# Mutating a minibinder against adenine DNA glycosylase

The target is an adenine DNA glycosylase from Burkholderiales, possibly a single domain of the enzyme.

Target sequence: MKTRKLKRTRREHWWLWLEHAGAVWLQKRPATGVWAGLWSLPLLDDEAALGAVVQRWQVPVEPQPLIEHALTHFDWTLHPRRAVLDSAEGVEAALGPGRWIALDALDTVGLPAPLKKLLAAR

Starting binder, 65 residues: QKEAKRKKLERLIRKLRREIRRYLKVAKKERKSKSKLSKESRRAFWFYFIKFVKAQLKKIEKVLQ

Here is the predicted structure of the unmutated complex.
Amino acid sequence: MKTRKLKRTRREHWWLWLEHAGAVWLQKRPATGVWAGLWSLPLLDDEAALGAVVQRWQVPVEPQPLIEHALTHFDWTLHPRRAVLDSAEGVEAALGPGRWIALDALDTVGLPAPLKKLLAAR
Amino acid sequence: QKEAKRKKLERLIRKLRREIRRYLKVAKKERKSKSKLSKESRRAFWFYFIKFVKAQLKKIEKVLQ
């Protein structure tokens, strides 16, 4: 017990921050797991996966400062990528069910703390 | 068909110019504010810029065919 290796699981994902007409695209997270039941940005496994999804809209993608967030059982590195769309067309087809939540109405839905901070800093 | 092709090219070129200006504004802001982005995020910025430009050029080439 005098020498003990502390091990923490690390997760790394890309956060797709889509905006259209003053709203952000959010999806409700599963009823179990991290941020269960909260509304959050779509998660992609790597840069290539995010790039392939966004390619269909042909808009600029703006990286934002990464987010390091400590949770009870792991550390999470999130890479936000912001894109402002000219149209909402095809978003649900590409990403699954979700909602456009007006940026001035974010307090009407439950969000994870790091997402609140990210969207407030815009 | 000649007129429709010209109008389509004009729209694509305008969109390309507008978005290049947006990317350049972001790049200028990053230089002045001293690396708010990580090294990986700055690399991603240029990666997306190049992909966007290439995609617009492909659209223009298609119209010219």
């Amino acid at each position: 017990m005098k020498t003990r290796k502390l091990k923490r699981t690390r997760r790394e994902h890309w956060w797709l921050w889509l905006e259209h007409a003053g709203a952000v695209w959010l999806q409700k997270r599963p009823a179990t797991g991290v941020w269960a039941g909260l509304w959050s940005l779509p998660l992609l496994d790597d840069e290539a996966a995010l790039g392939a999804v966004v390619q269909r809209w042909q808009v600029p993608v703006e990286p934002q400062p990464l987010i390091e967030h400590a949770l009870t059982h792991f550390d999470w590195t999130l890479h936000p990528r912001r894109a402002v769309l000219d149209s909402a067309e095809g978003v649900e087809a590409a990403l699954g069910p979700g909602r456009w939540i007006a940026l001035d109405a974010l307090d009407t839905v439950g969000l994870p703390a790091p997402l609140k901070k990210l969207l407030a800093a815009r | 068909q000649k007129e429709a092709k010209r109008k389509k090219l004009e729209r694509l070129i305008r969109k390309l110019r507008r978005e290049i200006r947006r990317y350049l504004k972001v790049a200028k802001k990053e230089r002045k504010s001293k690396s708010k982005l990580s090294k990986e995020s700055r690399r991603a910025f240029w990666f997306y810029f190049i992909k966007f430009v290439k995609a617009q050029l492909k659209k223009i080439e298609k119209v010219l065919q």

The site centres on a target loop running from Gln58 to Leu66, where prolines and valines mix with polar residues, and includes a neighbouring helix and strand. The binder faces it with two helices and their connecting loop. All structures and outcomes here come from a computational model, and none is a lab measurement.

## 1. Y48N

If Y48N is introduced into the binder, binding is predicted to weaken. Tyr48, on the binder's second helix, hydrogen-bonds to target Glu47 and lies against it, Gly51 and Val61. The mutant cannot be placed with confidence, perhaps because this design relies on the ring's reach. The starting design remains the running best.

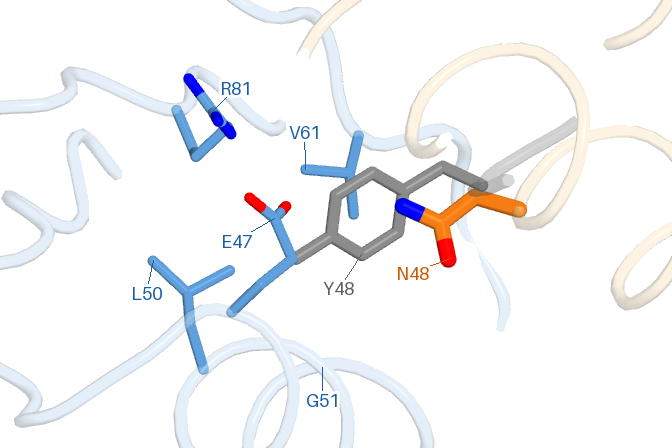
Y48N near target Glu47, Gly51 and Val61, with the old side chain gray, the new one orange and target residues blue. Here and below, any dashes link polar atoms that lie close in one sampled model; the text goes by what most predictions agree on, which may be fewer bonds.

## 2. Q56M

With Q56M, the predicted interaction is essentially undisturbed. Binder Gln56 hydrogen-bonds to target Gln58, whereas methionine finds no lasting partner. Binder Phe47 meanwhile meets target Glu47. The hydrogen bond looks dispensable, but the mutation is not kept.

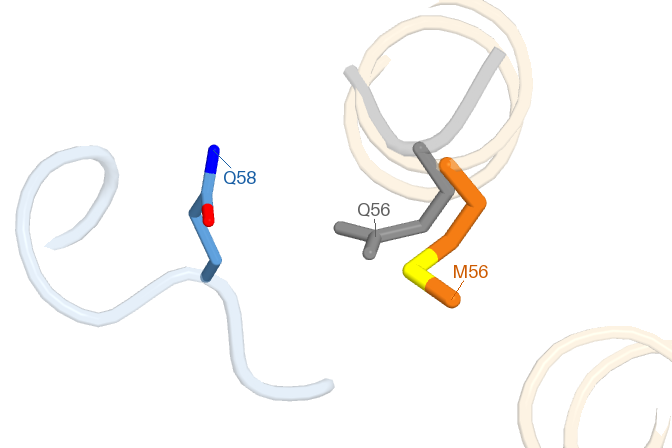
Q56M beside target Gln58.

## 3. R22M+Y23S

Quick pass on R22M+Y23S: seems to hurt predicted binding. On the binder's first helix, Arg22 forms a salt bridge with target Glu62, while Tyr23 covers target Pro60 and hydrogen-bonds to the Val61 backbone. The mutant has no reliable placement. Losing the charge, the ring or both could be responsible, and the pair is dropped.

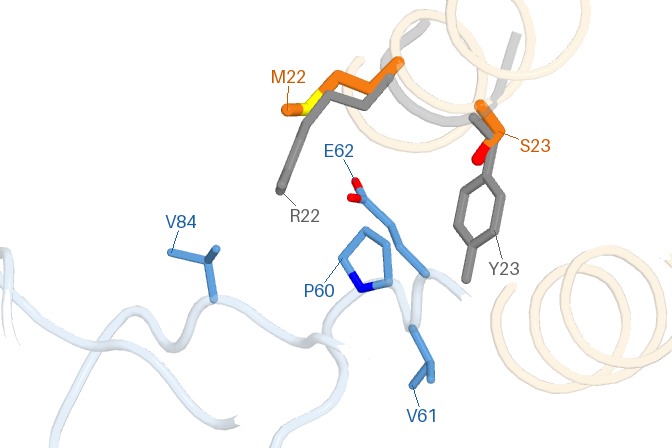
R22M+Y23S laid onto the earlier pose, near target Pro60, Val61 and Glu62.

## 4. F45L

F45L outcome: binder predicted to be far tighter than the running best. Both side chains at this second-helix position rest on target Pro63. With leucine, binder Ala44 also reaches that proline, and binder Glu40 gains a hydrogen bond to target His79 and a salt bridge with target Arg81. The smaller hydrophobe may let the helix settle closer. F45L is carried forward.

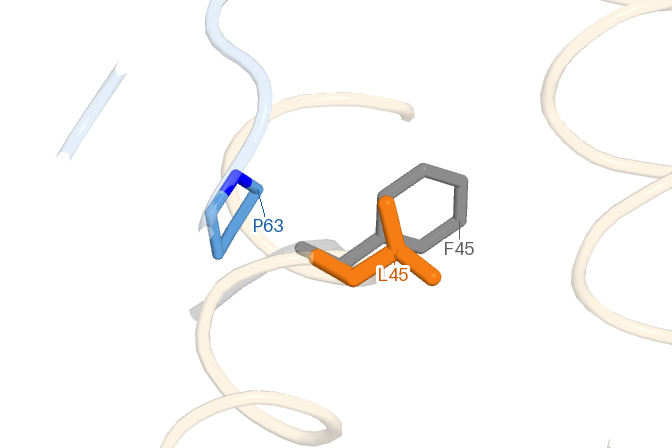
F45L against target Pro63.

## 5. L37Y+L45M+K59Y

The model says L37Y+L45M+K59Y greatly weakens the interface. In the running best, binder Leu37 lies on target Gln64 and Pro65, Leu45 on target Pro63, and Lys59 hydrogen-bonds to target Gln58. No convincing pose emerges for the mutant. Changes all along the target loop leave the cause unresolved, and none is kept.

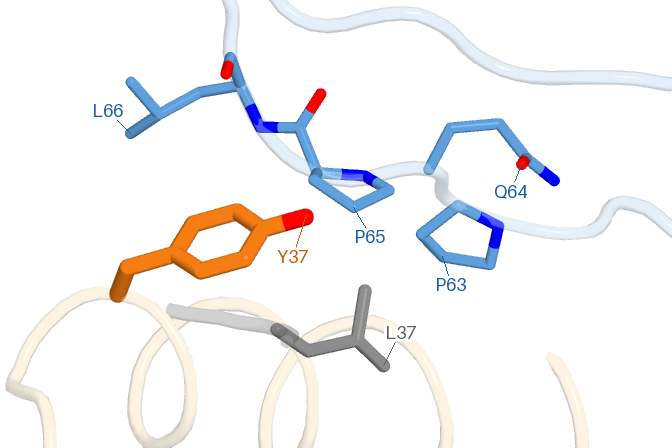
L37Y laid onto the earlier pose, beside target Pro63 through Leu66.

## 6. S38Q

Modelling suggests that S38Q, versus the running best, loosens binding severely. Ser38, in the binder's loop, only grazes target Leu66, yet the mutant cannot be docked confidently. So light a contact does not explain the loss; serine may help shape the loop. Ser38 stays.

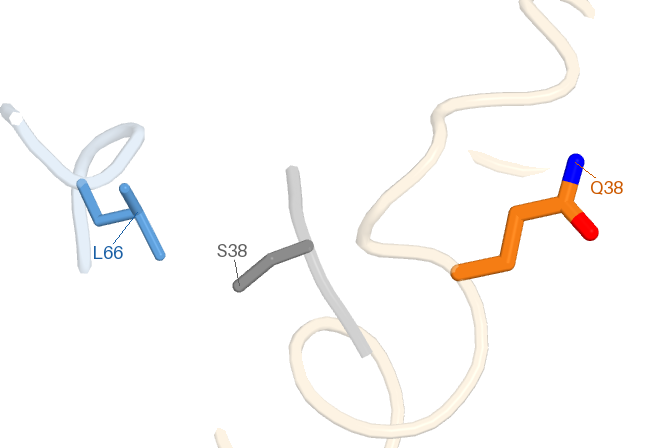
S38Q laid onto the earlier pose, near target Leu66.

## 7. E40H+Y48H+F52M

If E40H+Y48H+F52M is introduced, binding is expected to weaken sharply. Along the binder's second helix, Glu40 engages target His79 and Arg81, Tyr48 meets target Glu47 and Val61, and Phe52 covers target Val59 and Pro60. The mutant's position is uncertain. Reduced hydrophobic cover is plausible, but no single mutation can be blamed. The set is discarded.

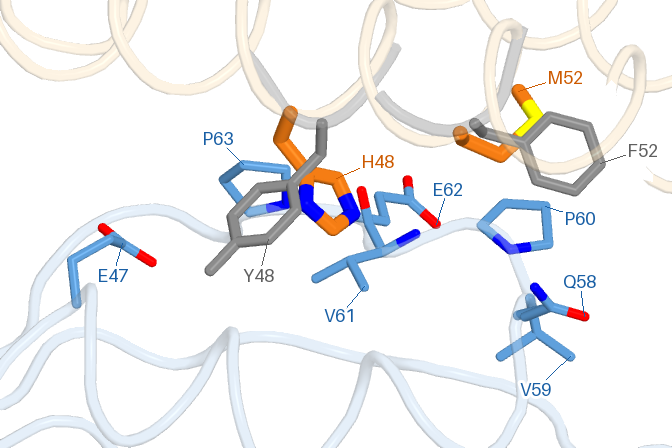
Y48H+F52M laid onto the earlier pose, near target Glu47 and Gln58 through Pro63.

## 8. E40K

After E40K, the computed interaction is about as strong as before. Binder position 40 gives up its salt bridge with target Arg81 and hydrogen bond to His79, but also its uncomfortable closeness to target Glu47. Lysine pairs with target Glu12 and still touches His79, while binder Ser41 hydrogen-bonds to target Arg81. Either charge apparently finds a partner. Glu40 stays.

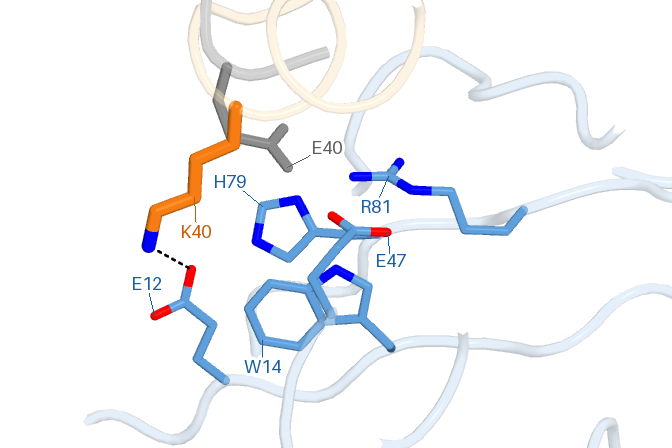
E40K among target Glu12, Glu47, His79 and Arg81.

## 9. E19F+S41E

Quick pass on E19F+S41E: seems to help predicted binding. Binder Glu19 lay on target Pro60; phenylalanine lies on target Gln58 and Val59, plausibly a better match for nonpolar surface. Binder Ser41 only brushed the target, while glutamate reaches Pro65 and hydrogen-bonds to the Leu66 backbone. The pose shifts, with binder Arg22 trading target Glu62 for Asp86 and binder Lys15 losing Asp86. The pair shares the credit and is carried forward.

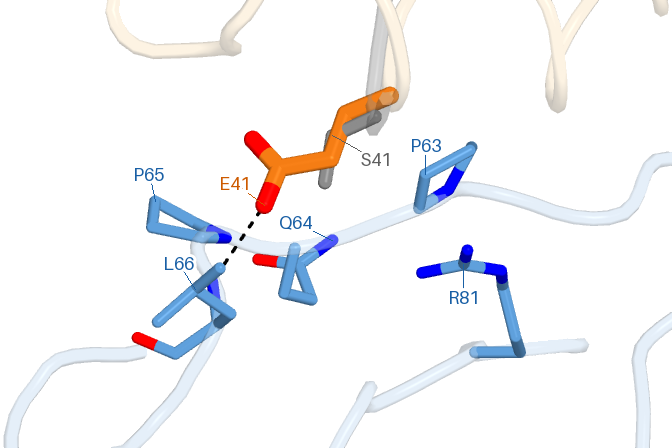
S41E near target Pro63 through Leu66 and Arg81.

## 10. V26R

V26R outcome: predicted binding on par with the running best. Val26, on the binder's first helix, rests on target Pro60 and Glu62. Arginine instead forms a salt bridge with Glu62 and hydrogen-bonds to the target's Pro63 backbone. The pose shifts, moving binder Phe19 from target Gln58 and Val59 to Pro60. Gains and losses seem to cancel, and V26R is not kept.

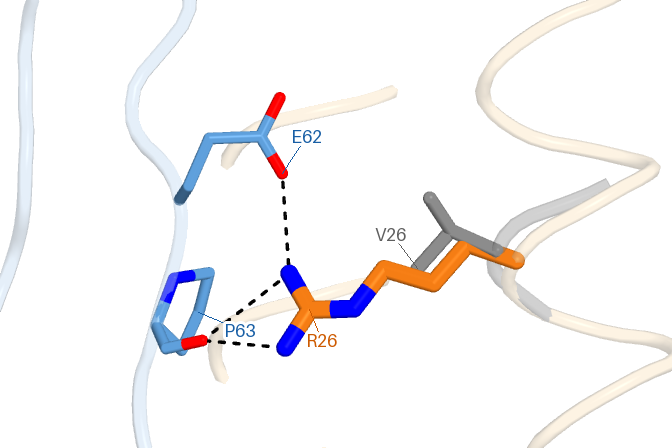
V26R near target Glu62 and Pro63, with the old binder laid onto the new pose.

## 11. V26L+F47M

The model says V26L+F47M weakens the interface substantially. Binder Leu26 keeps valine's contact with target Glu62 but loses Pro60. Binder Met47 touches target Glu47, as phenylalanine did, but neighbouring Tyr48 loses its hydrogen bond to that residue's backbone. These modest changes do not clearly explain so large a drop. Both mutations are dropped.

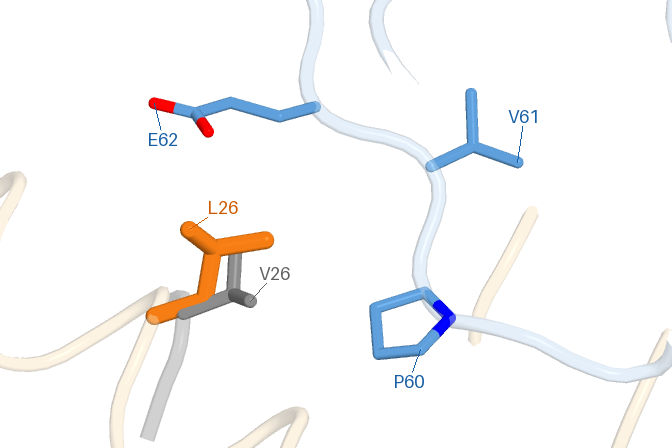
V26L beside target Pro60, Val61 and Glu62.

## 12. V26L+L37Y+L45F

The modeled complex suggests that V26L+L37Y+L45F loosens binding greatly. Binder Leu26 keeps target Pro60 and Glu62, Tyr37 adds target Pro63 to leucine's contacts, and Phe45 stays on Pro63. Elsewhere, binder Tyr48 loses its hydrogen bond to the target's Glu47 backbone, and binder Phe52 leaves target Val61. Extra bulk may unseat the second helix, consistent with mutant 4, though no mutation is isolated here. The running best stands.

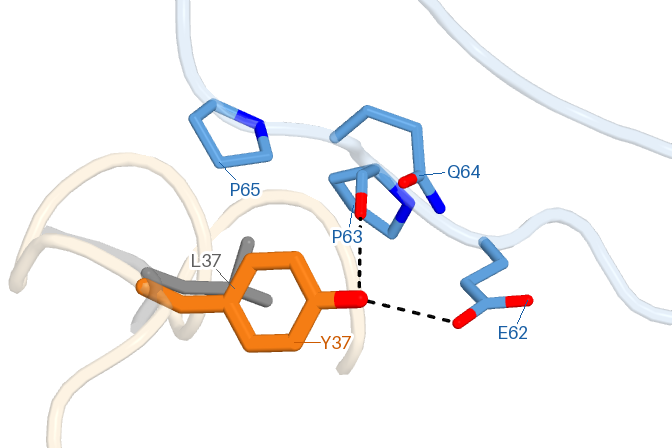
L37Y beside target Glu62 through Pro65.

## 13. F52W

If F52W is introduced, binding is predicted to weaken. Binder Phe52 now nestles among target Val54, Gln55 and Val61, whereas tryptophan rests on Gln58 instead. Binder Lys51 and Gln56 also lose contact with target Gly51 and Gln58, respectively. The larger ring probably fits this hydrophobic patch poorly. Phe52 stays.

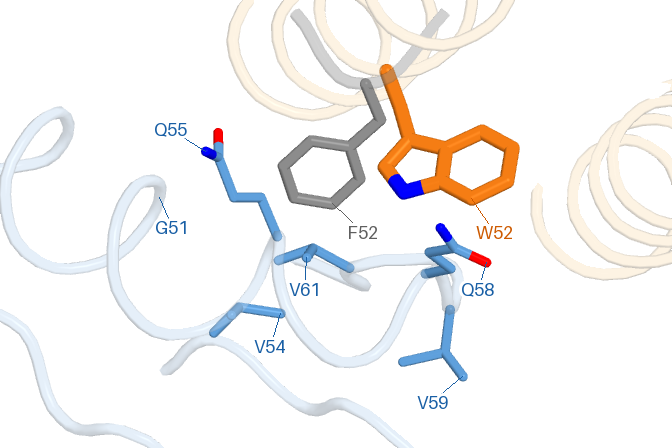
F52W among target Val54, Gln55, Gln58 and Val61.

## 14. R22I

Due to R22I, the predicted interaction is badly undermined. Binder Arg22 lies across target Val59 and Pro60 and forms a salt bridge with Asp86; isoleucine keeps only Pro60. Binder Tyr48 also loses its hydrogen bond to the target's Glu47 backbone. This position seems to need length and positive charge, which would fit mutant 3. Arg22 stays.

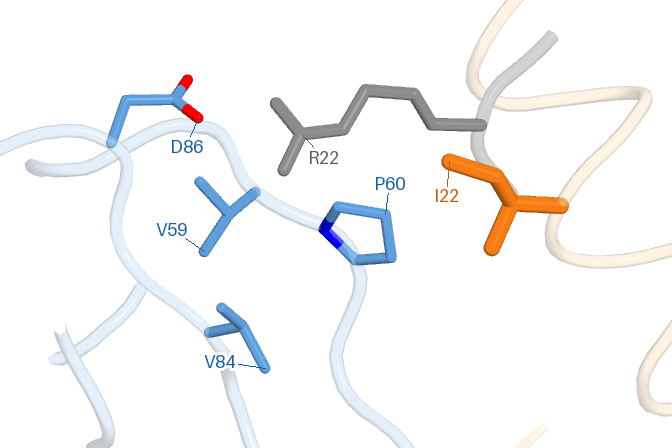
R22I near target Val59, Pro60, Val84 and Asp86.

## 15. Q1M+V26R+A44L

Quick pass on Q1M+V26R+A44L: seems to improve predicted binding. Binder position 1 has no stable target contact either way, and Leu44, like alanine, only skims target Glu47, Pro63 and Arg81. Binder Arg26 swaps valine's packing for a hydrogen bond to the target's Pro63 backbone. As the pose shifts, binder Lys15 engages the target's Gln58 backbone and Asp86, which binder Arg22 releases. V26R alone was neutral, so the gain appears to need at least one companion. All three are carried forward.

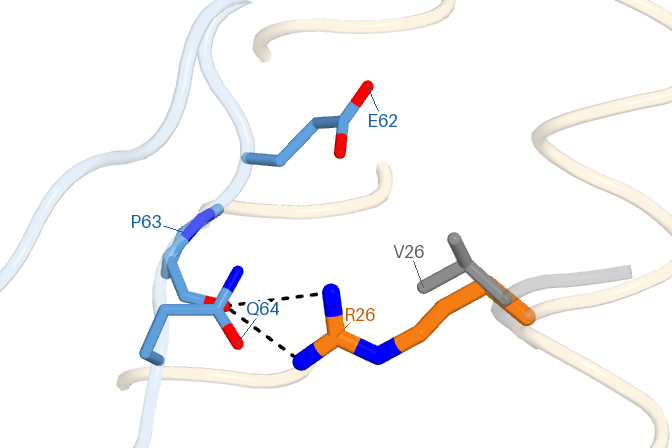
V26R near target Glu62, Pro63 and Gln64, with the old binder laid onto the new pose.

## 16. L24K+Y48N

L24K+Y48N outcome: predicted binding roughly level with the running best. Binder position 24 makes no persistent target contact before or after. Asn48 gives up tyrosine's contacts with target Glu47 and Pro63 but stays on Val61 and hydrogen-bonds to its backbone, while binder Leu44 settles onto target Pro63. Compared with mutant 1, the altered surroundings may make the ring less necessary. The pair is not kept.

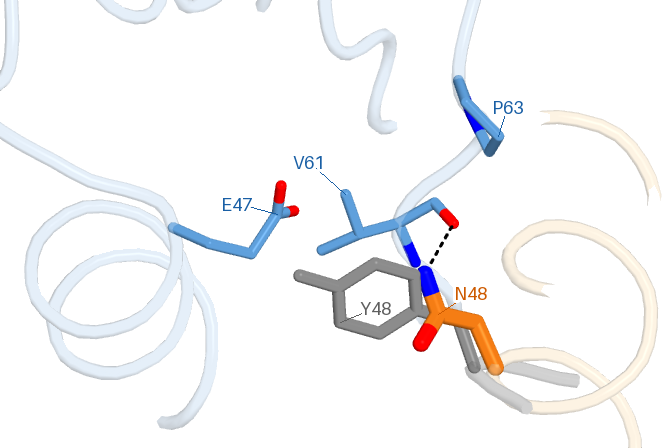
Y48N near target Glu47, Val61 and Pro63.

## 17. F52Y+K59R

The model says F52Y+K59R weakens the interface considerably. Binder Tyr52 keeps phenylalanine's contacts with target Val59 and Pro60 but loses Gln58. Binder Arg59 only grazes that glutamine, to which lysine hydrogen-bonded. Binder Lys15 also loses the target's Gln58 backbone, and binder Arg18 its salt bridge with target Asp86. The hold around Gln58 seems to slip, through either mutation or both. Neither is kept.

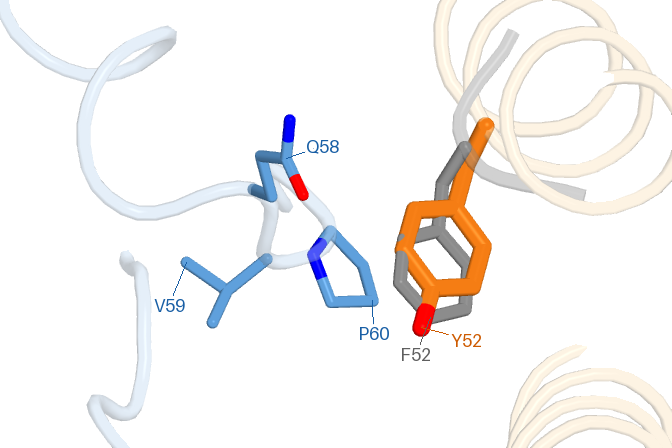
F52Y beside target Gln58, Val59 and Pro60.

## The resulting design

Mutant 15 is the overall best, carrying Q1M+E19F+V26R+S41E+A44L+F45L. Its interface is modelled confidently, and it is predicted to bind far better than the starting design.

Final binder: MKEAKRKKLERLIRKLRRFIRRYLKRAKKERKSKSKLSKEERRLLWFYFIKFVKAQLKKIEKVLQ

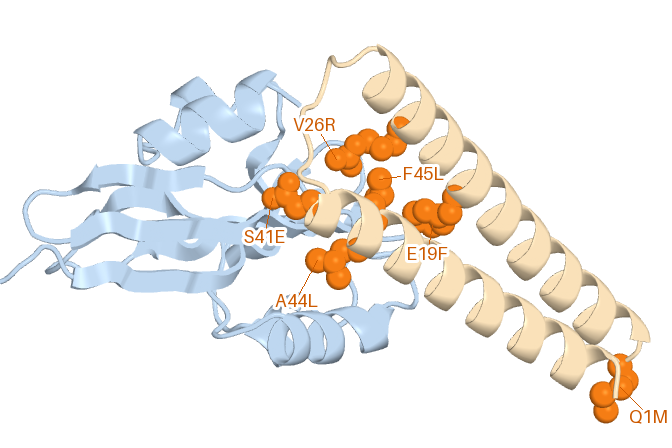
The final complex, with the target pale blue, the binder pale orange and side chains that differ from the start as orange spheres.

## What this target wants

The predictions favor hydrophobic cover along the target loop: binder Phe19 and Phe52 over Val59 and Pro60, Leu45 on Pro63, and Leu37 on Pro65. The clearest preferences are leucine over phenylalanine at 45 and phenylalanine over tryptophan at 52. Binder Tyr48 spans target Glu47 and Val61, though its importance depends on context.

Around this core, they favor long polar side chains. Binder Arg22 pairs with target Glu62 or Asp86, depending on the pose. In the final model, binder Lys15 and Arg18 meet target Asp86, and Lys59 holds target Gln58. Binder Arg26 and Glu41 hydrogen-bond to the target backbone, although both improved the design only in combination with other mutations.

Binder positions 40 and 56 tolerated the single substitutions tried. The predictions argue against replacing Arg22 with a hydrophobe, enlarging Ser38 to glutamine, or adding bulk at several loop-facing positions at once.